# Mutating a minibinder against a Flavobacteriaceae Nudix protein

The target was a Nudix hydrolase domain-containing protein from Flavobacteriaceae, and its sequence may represent a single domain.

Target sequence: MNLKIKSMKFKIILLLFSFVSLSLKAQEKKVTTFHRMLILNEKNELLVVKIKNQNIWVTPGLYQNTKQSIQEGMDSIAKTYGIKVSNIELRGIYGVKAPSKNYFSTRNLFVMKTKSKHSKLPEIIDKAEWVSIKESEKFINIPYVNWFIQDVFHNPKTIRFGTVEKQLIEGKLTSKIVEQFYNF

The site combined basic residues (R36, K101, R107, K166), aromatic rings (F34, Y63, Y103, Y144) and aliphatic side chains (I51, I124, L168, L173).

Starting binder, 89 residues: MTIEEAILKYMDLDDEDEKILRSAIKAAEDSGEEGAVLAAAKRVVVWVPEIDIDEIQGNPDNFKILDKLDAVKTDDELIAFLEDLKKRR

Structure prediction before any mutation:
């Protein structure tokens, strides 16, 4: 007969307690890193692209994945437009958070150059335009994306830093700067 | 069932998401605008799984979700969409 029946009941209670504790810890924050590609041609025009079937303009970009280095990922995205990029510079690191969610996204803003014209579009993109940095604000219709882009280009000799917060208030997406943009 | 009931049934909402859903639906109902409830519900459906539209080109699976959601035009179509989304998980 097991001489440790009391010890086994104690271990079972500890196992159940550990299971409950593990379940509480399973609610982890979703943390991502997104690389936003600010591609300039020889006229210093920015590449802006329209998401297919959505009235949304942004710049090219990608999530950091487990299979590509940072530069390999950006080169692969450029290839989907039929362009090559060079002179890649990190110009900003911004946070986008949602305090009512377990969510934080780090947005790296890279400025880069191309001598190529786009020769094709990825499947999810239906339009692409080269526009002045000033005119890009009229195309890009996500407020904090414009804030980041304009902040980077208005501060050309520094790496910029800051944080934006998103909320869904009464069914409407809102955003605000919660860490004012500054030189890192 | 209502759109609100369907979201509660087919999506995994925490307590904060339930409050956000309730607030979104109430504001849309109070507006009196035709289609406002459906539009608000769609924004909640995007919000709960944290689909970021500005990052969408880096996530083709999320793009497919947004594309299908954009095609939804009625309450019954949204309910069917949510039911289908639940079955795929």
């Amino acid at each position: 007969m097991n001489l440790k029946i009391k010890s086994m009941k104690f271990k079972i209670i500890l196992l159940l307690f550990s299971f409950v504790s593990l379940s509480l810890k399973a609610q982890e924050k979703k943390v991502t890193t997104f690389h936003r590609m600010l591609i300039l041609n020889e006229k210093n025009e920015l590449l802006v692209v329209k998401i297919k079937n959505q009235n949304i303009w942004v710049t090219p970009g990608l999530y950091q994945n487990t299979k590509q280095s940072i530069q390999e990922g950006m080169d692969s995205i450029a290839k989907t437009y039929g362009i090559k990029v060079s002179n890649i510079e990190l110009r900003g690191i911004y946070g986008v958070k949602a305090p009512s969610k377990n969510y934080f996204s780090t947005r790296n803003l890279f400025v880069m150059k191309t001598k190529s014209k786009h020769s094709k579009l990825p499947e999810i993109i239906d339009k692409a335009e080269w526009v002045s940095i000033k005119e890009s604000e009229k195309f890009i219709n996500i407020p904090y994306v414009n804030w980041f882009i304009q902040d980077v280009f208005h501060n050309p000799k520094t790496i910029r830093f800051g944080t934006v917060e998103k909320q869904l208030i009464e069914g409407k997406l809102t955003s605000k700067i919660v860490e004012q943009f500054y030189n890192f | 069932m209502t759109i609100e009931e369907a979201i509660l049934k087919y999506m995994d909402l925490d307590d904060e998401d339930e409050k956000i859903l309730r607030s979104a639906i109430k504001a849309a109902e109070d507006s009196g605008e035709e289609g406002a409830v459906l539009a608000a519900a769609k924004r909640v459906v995007v919000w709960v799984p944290e689909i970021d539209i500005d990052e969408i080109q880096g996530n083709p699976d999320n793009f497919k979700i947004l594309d299908k959601l954009d095609a939804v035009k009625t309450d019954d179509e949204l309910i069917a969409f949510l039911e289908d989304l639940k079955k795929r998980r």

Binder helices 2 and 3 lay against the target around K101 and K166 to L173. An acidic binder loop followed, placing D52, D54 and E55 beside target R107, and helix 4 reached target I51 to N53.

All structures and outcomes here were computed, with each verdict coming from a predicted interface and none from an experiment. Each variant was compared with its parent, the best design up to that point. Mutations always refer to the binder.

## G58->Y and D67->L

This pair gave a predicted loss. Loop position 58 only grazed the target, whether glycine or tyrosine. In helix 4, leucine touched target N53 but could not keep the aspartate's hydrogen bond. Binder D54 also lost its backbone hydrogen bond to target R36. Either mutation could have been responsible, and neither was kept.

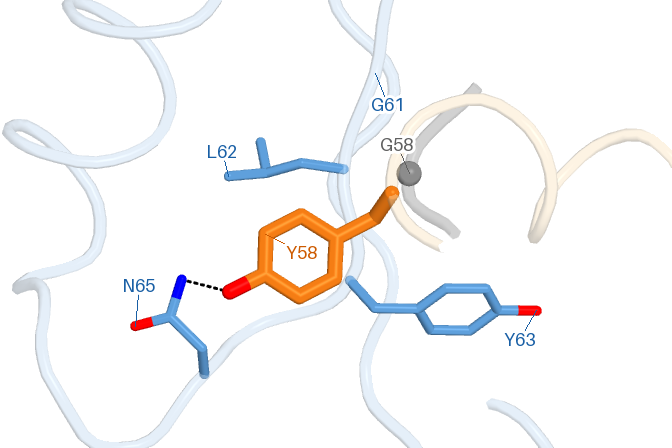
G58->Y near target G61, L62, Y63 and N65, with the old side chain gray, the new one orange and target residues blue. Throughout, dashed lines are the polar contacts of just the one model drawn; a bond that most other predictions lack is treated as absent in the text.

## F63->Y

The modelled interface improved. In helix 4, tyrosine retained the phenylalanine's contacts with target I51 and I124 and added a hydrogen bond to the backbone of target K52. The hydroxyl probably supplied a polar anchor while the ring kept its hydrophobic seat. This variant became the parent.

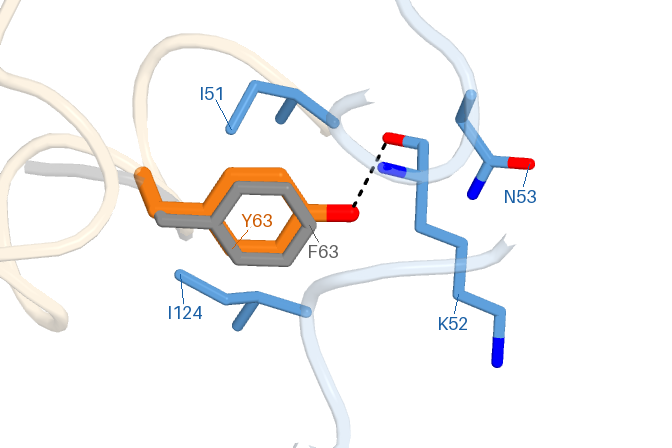
F63->Y among target I51, K52, N53 and I124.

## V48->E

Predicted binding was essentially unchanged. This helix 3 position lost its backbone hydrogen bond to target K101, and the glutamate formed no salt bridge in return. Binder D17 lost its bridge to that lysine, while binder D54 gained one to target K166, so the changes may have offset each other. The parent was retained.

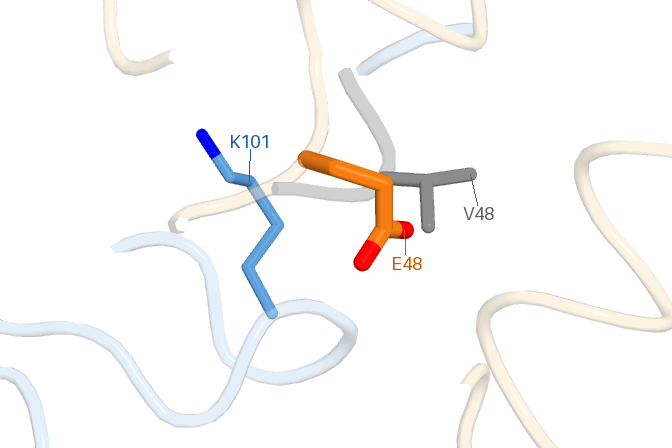
V48->E beside target K101.

## D17->Q, E50->A, Q57->K and Y63->S

Together these caused a large predicted loss, and the variant could not be placed reliably on the target. In the parent, binder D17 and E50 met target K101, binder Q57 hydrogen-bonded to the backbone of target T59, and the binder's Y63 ring rested on target I51 and I124. Losing acids and a ring while adding a lysine plausibly suited this basic site poorly, but no single cause was isolated.

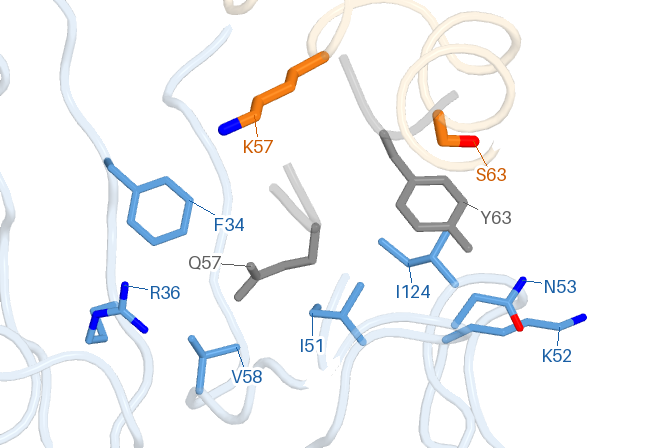
Q57->K and Y63->S laid onto the parent's pose, with target F34, R36, I51, K52, N53, V58 and I124.

## E50->D

Shortening this loop acid was predicted to be harmless. Aspartate stayed against target K101 and gave up target Y103, suggesting that the latter contact mattered little. With no gain, the parent stood.

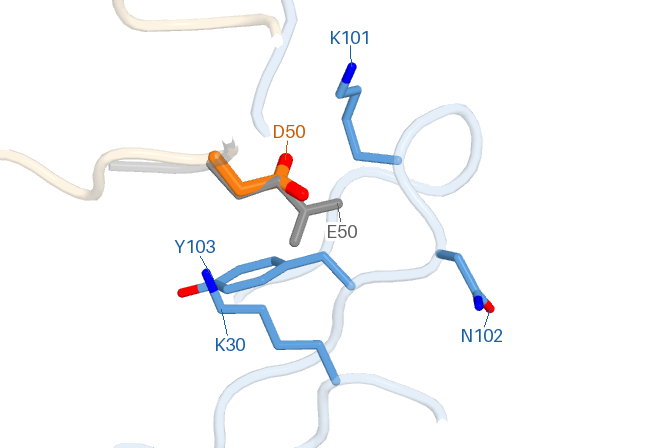
E50->D near target K30, K101, N102 and Y103.

## E55->F

The modelled interface deteriorated sharply, leaving no dependable pose. The loop glutamate had lain against target F34, hydrogen-bonded to target Y63 and S105, and paired with target R107. Phenylalanine could make none of those polar bonds, and its ring may have been too bulky. One substitution could not separate these explanations, and it was discarded.

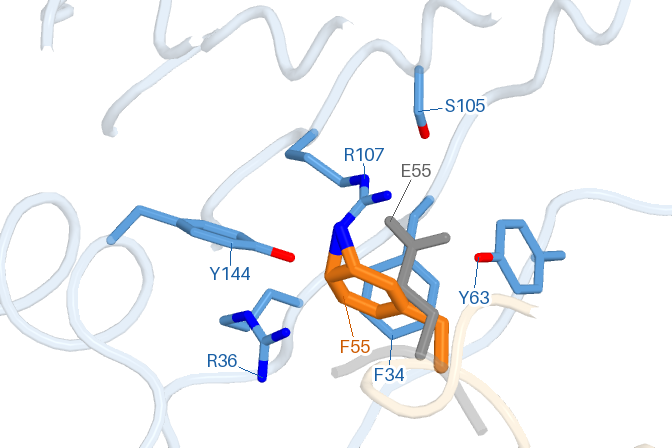
E55->F with target F34, R36, Y63, S105, R107 and Y144.

## E16->I, D17->N, D54->K and D70->E

Predicted binding was greatly reduced, and the binder's placement became uncertain. Binder D54 had bridged target R36 and R107 and hydrogen-bonded to target Y144, so a lysine there would probably be repelled. However, the set also removed binder D17's charge beside target K101 and altered E16, beside target S100, and the peripheral D70. The charge reversal was therefore only the leading suspect.

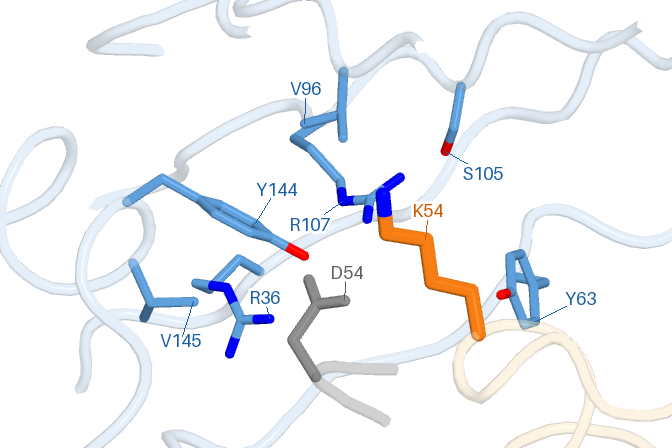
D54->K laid onto the parent's pose, amid target R36, Y63, V96, S105, R107, Y144 and V145.

## A24->R, D54->W, E55->T and Y63->D

This combination was predicted to be very harmful and yielded no trustworthy complex. Binder A24 had only skirted target E170 and G171. The other mutations removed the acids at 54 and 55 from target R107 and replaced the ring against target I51 and I124 with a charge. Tryptophan may also have crowded the loop, though the effects could not be separated.

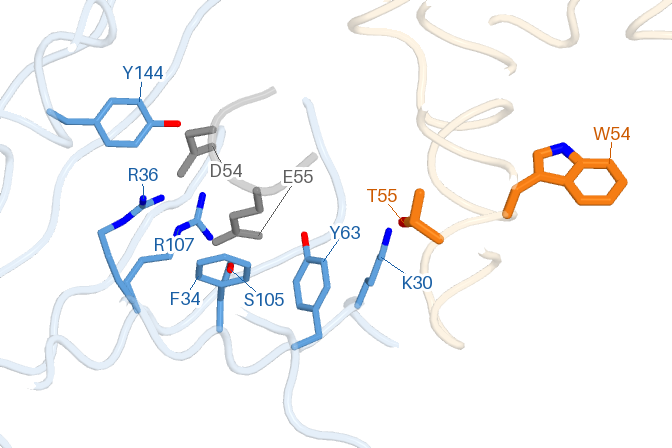
D54->W and E55->T laid onto the parent's pose, near target K30, F34, R36, Y63, S105, R107 and Y144.

## L66->Y

The modelled interaction got weaker. Like leucine, the tyrosine in helix 4 lay against target Q54, and the position even added a backbone hydrogen bond to it. These contacts did not explain the loss. Leucine was kept.

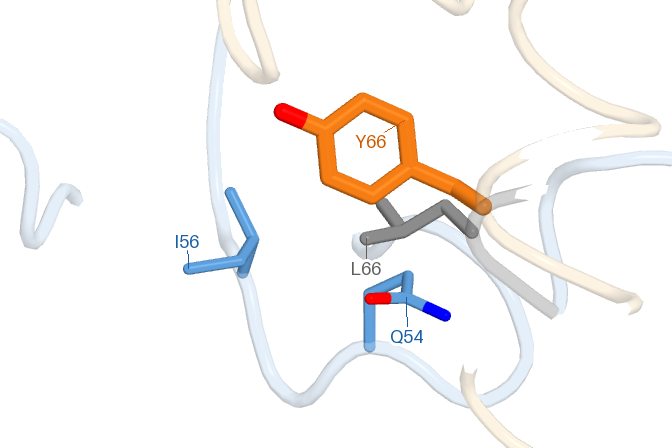
L66->Y beside target Q54 and I56.

## R43->N and E55->A

A large predicted gain followed. In helix 3, asparagine preserved the arginine's hydrogen bond to the backbone of target G171 and reached target L173. Alanine kept contact with target F34 and Y63 but surrendered all the glutamate's polar bonds, while binder D52 gained a hydrogen bond to target Y63.

The glutamate was thus dispensable in this setting, which made bulk the likelier problem with E55->F. Burying a charge costs water contacts, and binder D52 and D54 already paired with target R107. Still, neither mutation was tested alone, and both entered the parent.

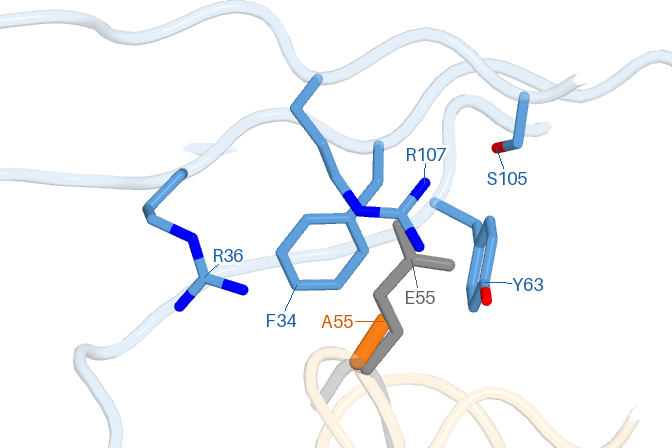
E55->A with target F34, R36, Y63, S105 and R107.

## I20->T and I53->V

The modelled interaction became far weaker. Threonine in helix 2 still touched target L168 and added a hydrogen bond to its backbone, and valine in the loop still touched target I56. Yet helix 2 lost its contacts with target S100 and E170 and its salt bridge to K101. The smaller side chains may have seated the binder less well, and both were dropped.

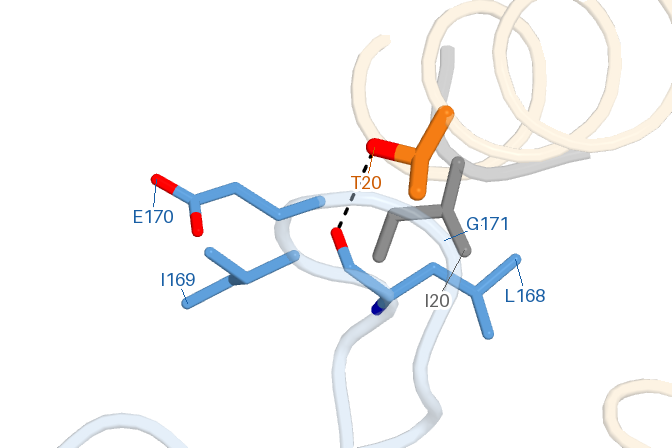
I20->T with the parent laid onto the new pose, near target L168, I169, E170 and G171.

## S23->E, A40->N, P49->L and K68->A

These mutations were predicted to be helpful. In helix 3, A40 had scarcely reached target G171, whereas asparagine settled against it and hydrogen-bonded to target K172 and the E170 backbone. Position 23 remained marginal, and 49 and 68 made no consistent target contact. N40 offered the clearest explanation, although the others could have acted through the binder's fold. All were carried forward.

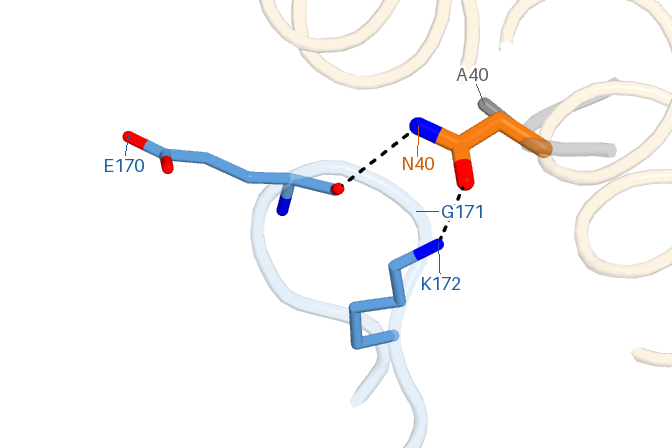
A40->N beside target E170, G171 and K172.

## I20->L, E23->D, L66->D and D70->A

The modelled interface was about as good as before. Leucine 20 preserved the contact with target L168, and positions 23 and 70 stayed peripheral. Aspartate 66 largely withdrew from target Q54, suggesting that this contact was expendable. The parent was unchanged.

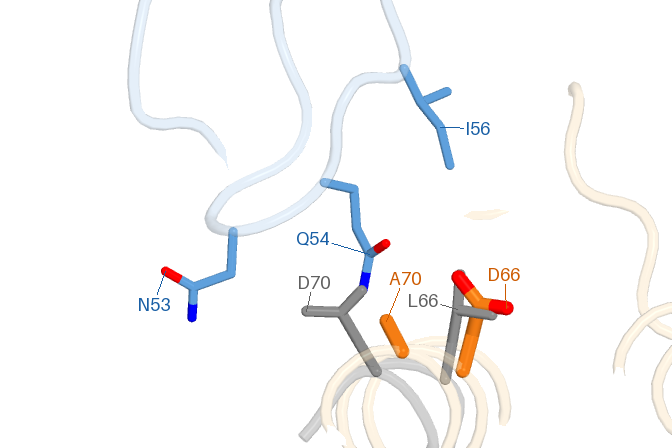
L66->D and D70->A near target N53, Q54 and I56.

## V48->I, E50->K, I56->Y and D70->A

Predicted binding was reduced. Lysine 50 exchanged a salt bridge with target K29 for hydrogen bonds to the backbone of target A26, E28 and K101. Tyrosine 56 extended from target I51 to Q54 and I124, while 48 and 70 stayed marginal. Binder E16 and D17 lost contacts with target S100 and K101. Positive charge among target lysines may have outweighed the new contacts, and the set was rejected.

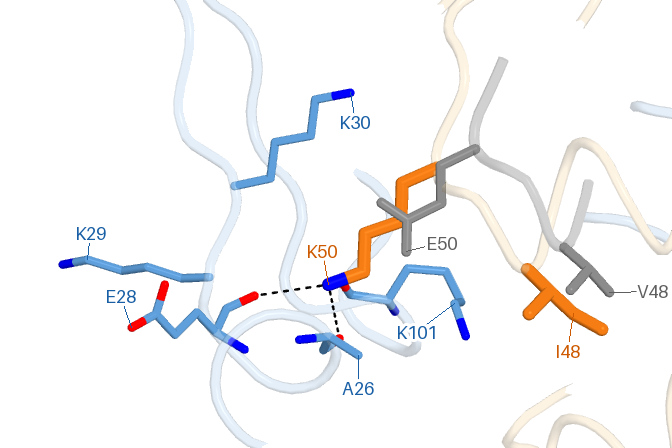
E50->K and V48->I with target A26, E28, K29, K30 and K101.

## D84->E

This was predicted to be neutral. The helix 5 aspartate had no stable target contact, and glutamate touched target F17, outside the main site. That contact brought no evident benefit, so the parent remained.

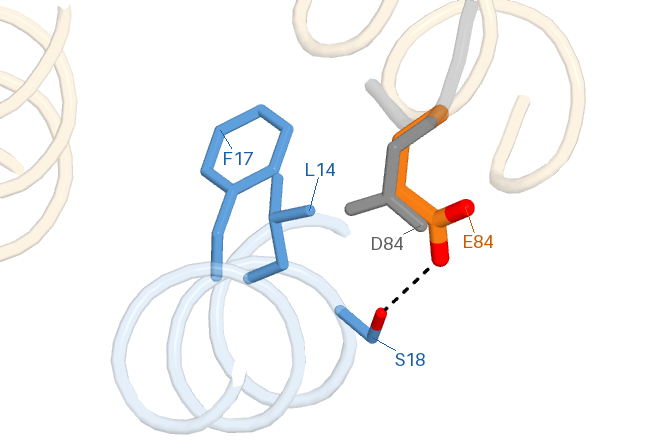
D84->E with the parent laid onto the new pose, near target L14, F17 and S18.

## D17->L, D52->Y, A55->H and L66->F

The modelled interface deteriorated greatly, and the binder shifted. Tyrosine 52 lost the aspartate's salt bridges to target R107 and K166 and its hydrogen bonds to target Y63 and Y103. Leucine 17 traded target K101 for S100, histidine 55 lost target F34, and phenylalanine 66 hardly reached target Q54. Lost charge pairing and added bulk at 55 were plausible causes, neither isolated.

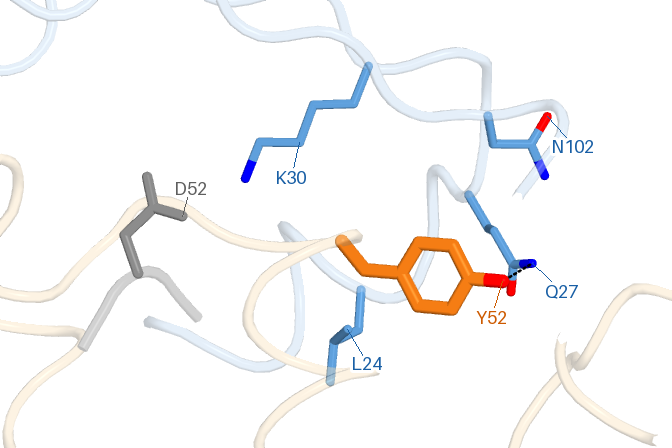
D52->Y with the parent laid onto the new pose, near target L24, Q27, K30 and N102.

## E23->M and N43->F

The result was a predicted loss. Position 23 remained at the fringe of target E170. Phenylalanine 43 lost the hydrogen bond to the target G171 backbone that both arginine and asparagine had made, and binder N40 lost its bond to target K172. This target loop seemed to prefer polar partners, though methionine may have contributed. Neither mutation was kept.

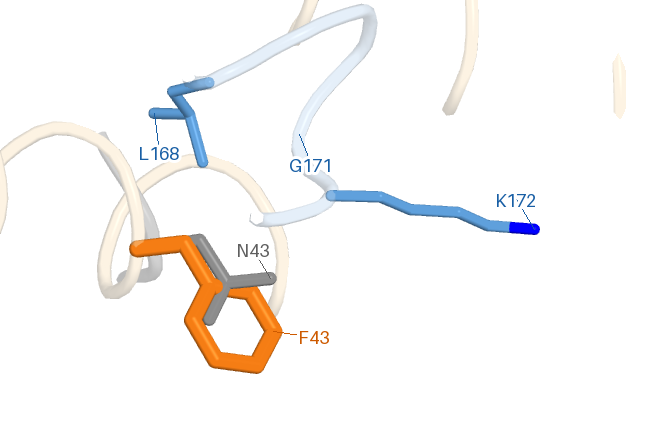
N43->F near target L168, G171 and K172.

## The final design

The best design carried S23->E, A40->N, R43->N, P49->L, E55->A, F63->Y and K68->A. Its interface was confidently modelled, and its predicted binding was much improved over the start.

Final sequence: MTIEEAILKYMDLDDEDEKILREAIKAAEDSGEEGAVLANAKNVVVWVLEIDIDAIQGNPDNYKILDALDAVKTDDELIAFLEDLKKRR

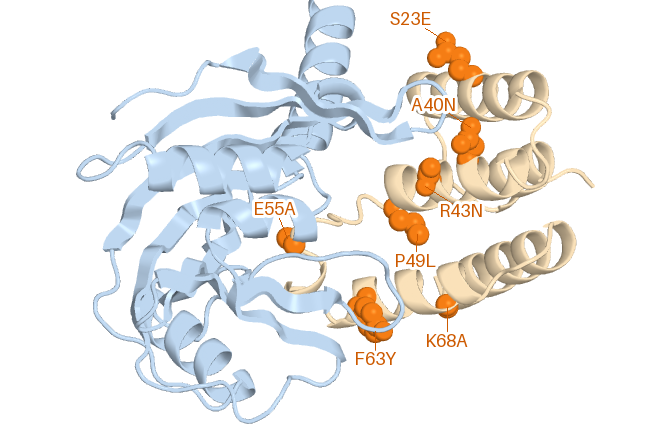
The final complex, with the target pale blue, the binder pale orange and side chains that differ from the start as orange spheres.

## What this target wants from a binder

The predictions favored acids at binder positions 52 and 54, facing target R36, R107 and K166, although these were only replaced alongside other mutations. They favored a small neighbor at 55, against target F34 and Y63, and tyrosine at binder 63, combining hydrophobic contact with a bond to the target K52 backbone.

The best models also had hydrogen-bonding side chains at 40 and 43 for the target's E170 to K172 loop, and isoleucine or leucine at 20 against target L168. Binder W47 lay among target A98, K101 and K166 to L173, but was never mutated, so its importance was inferred from contacts alone.

The predictions argued against lysine at 50 or 54, rings at 43 or 55, and loss of the ring at 63, mostly on evidence from combined mutations. Extra hydrogen bonds alone were a poor guide, since several variants gained them and still had weaker predicted binding.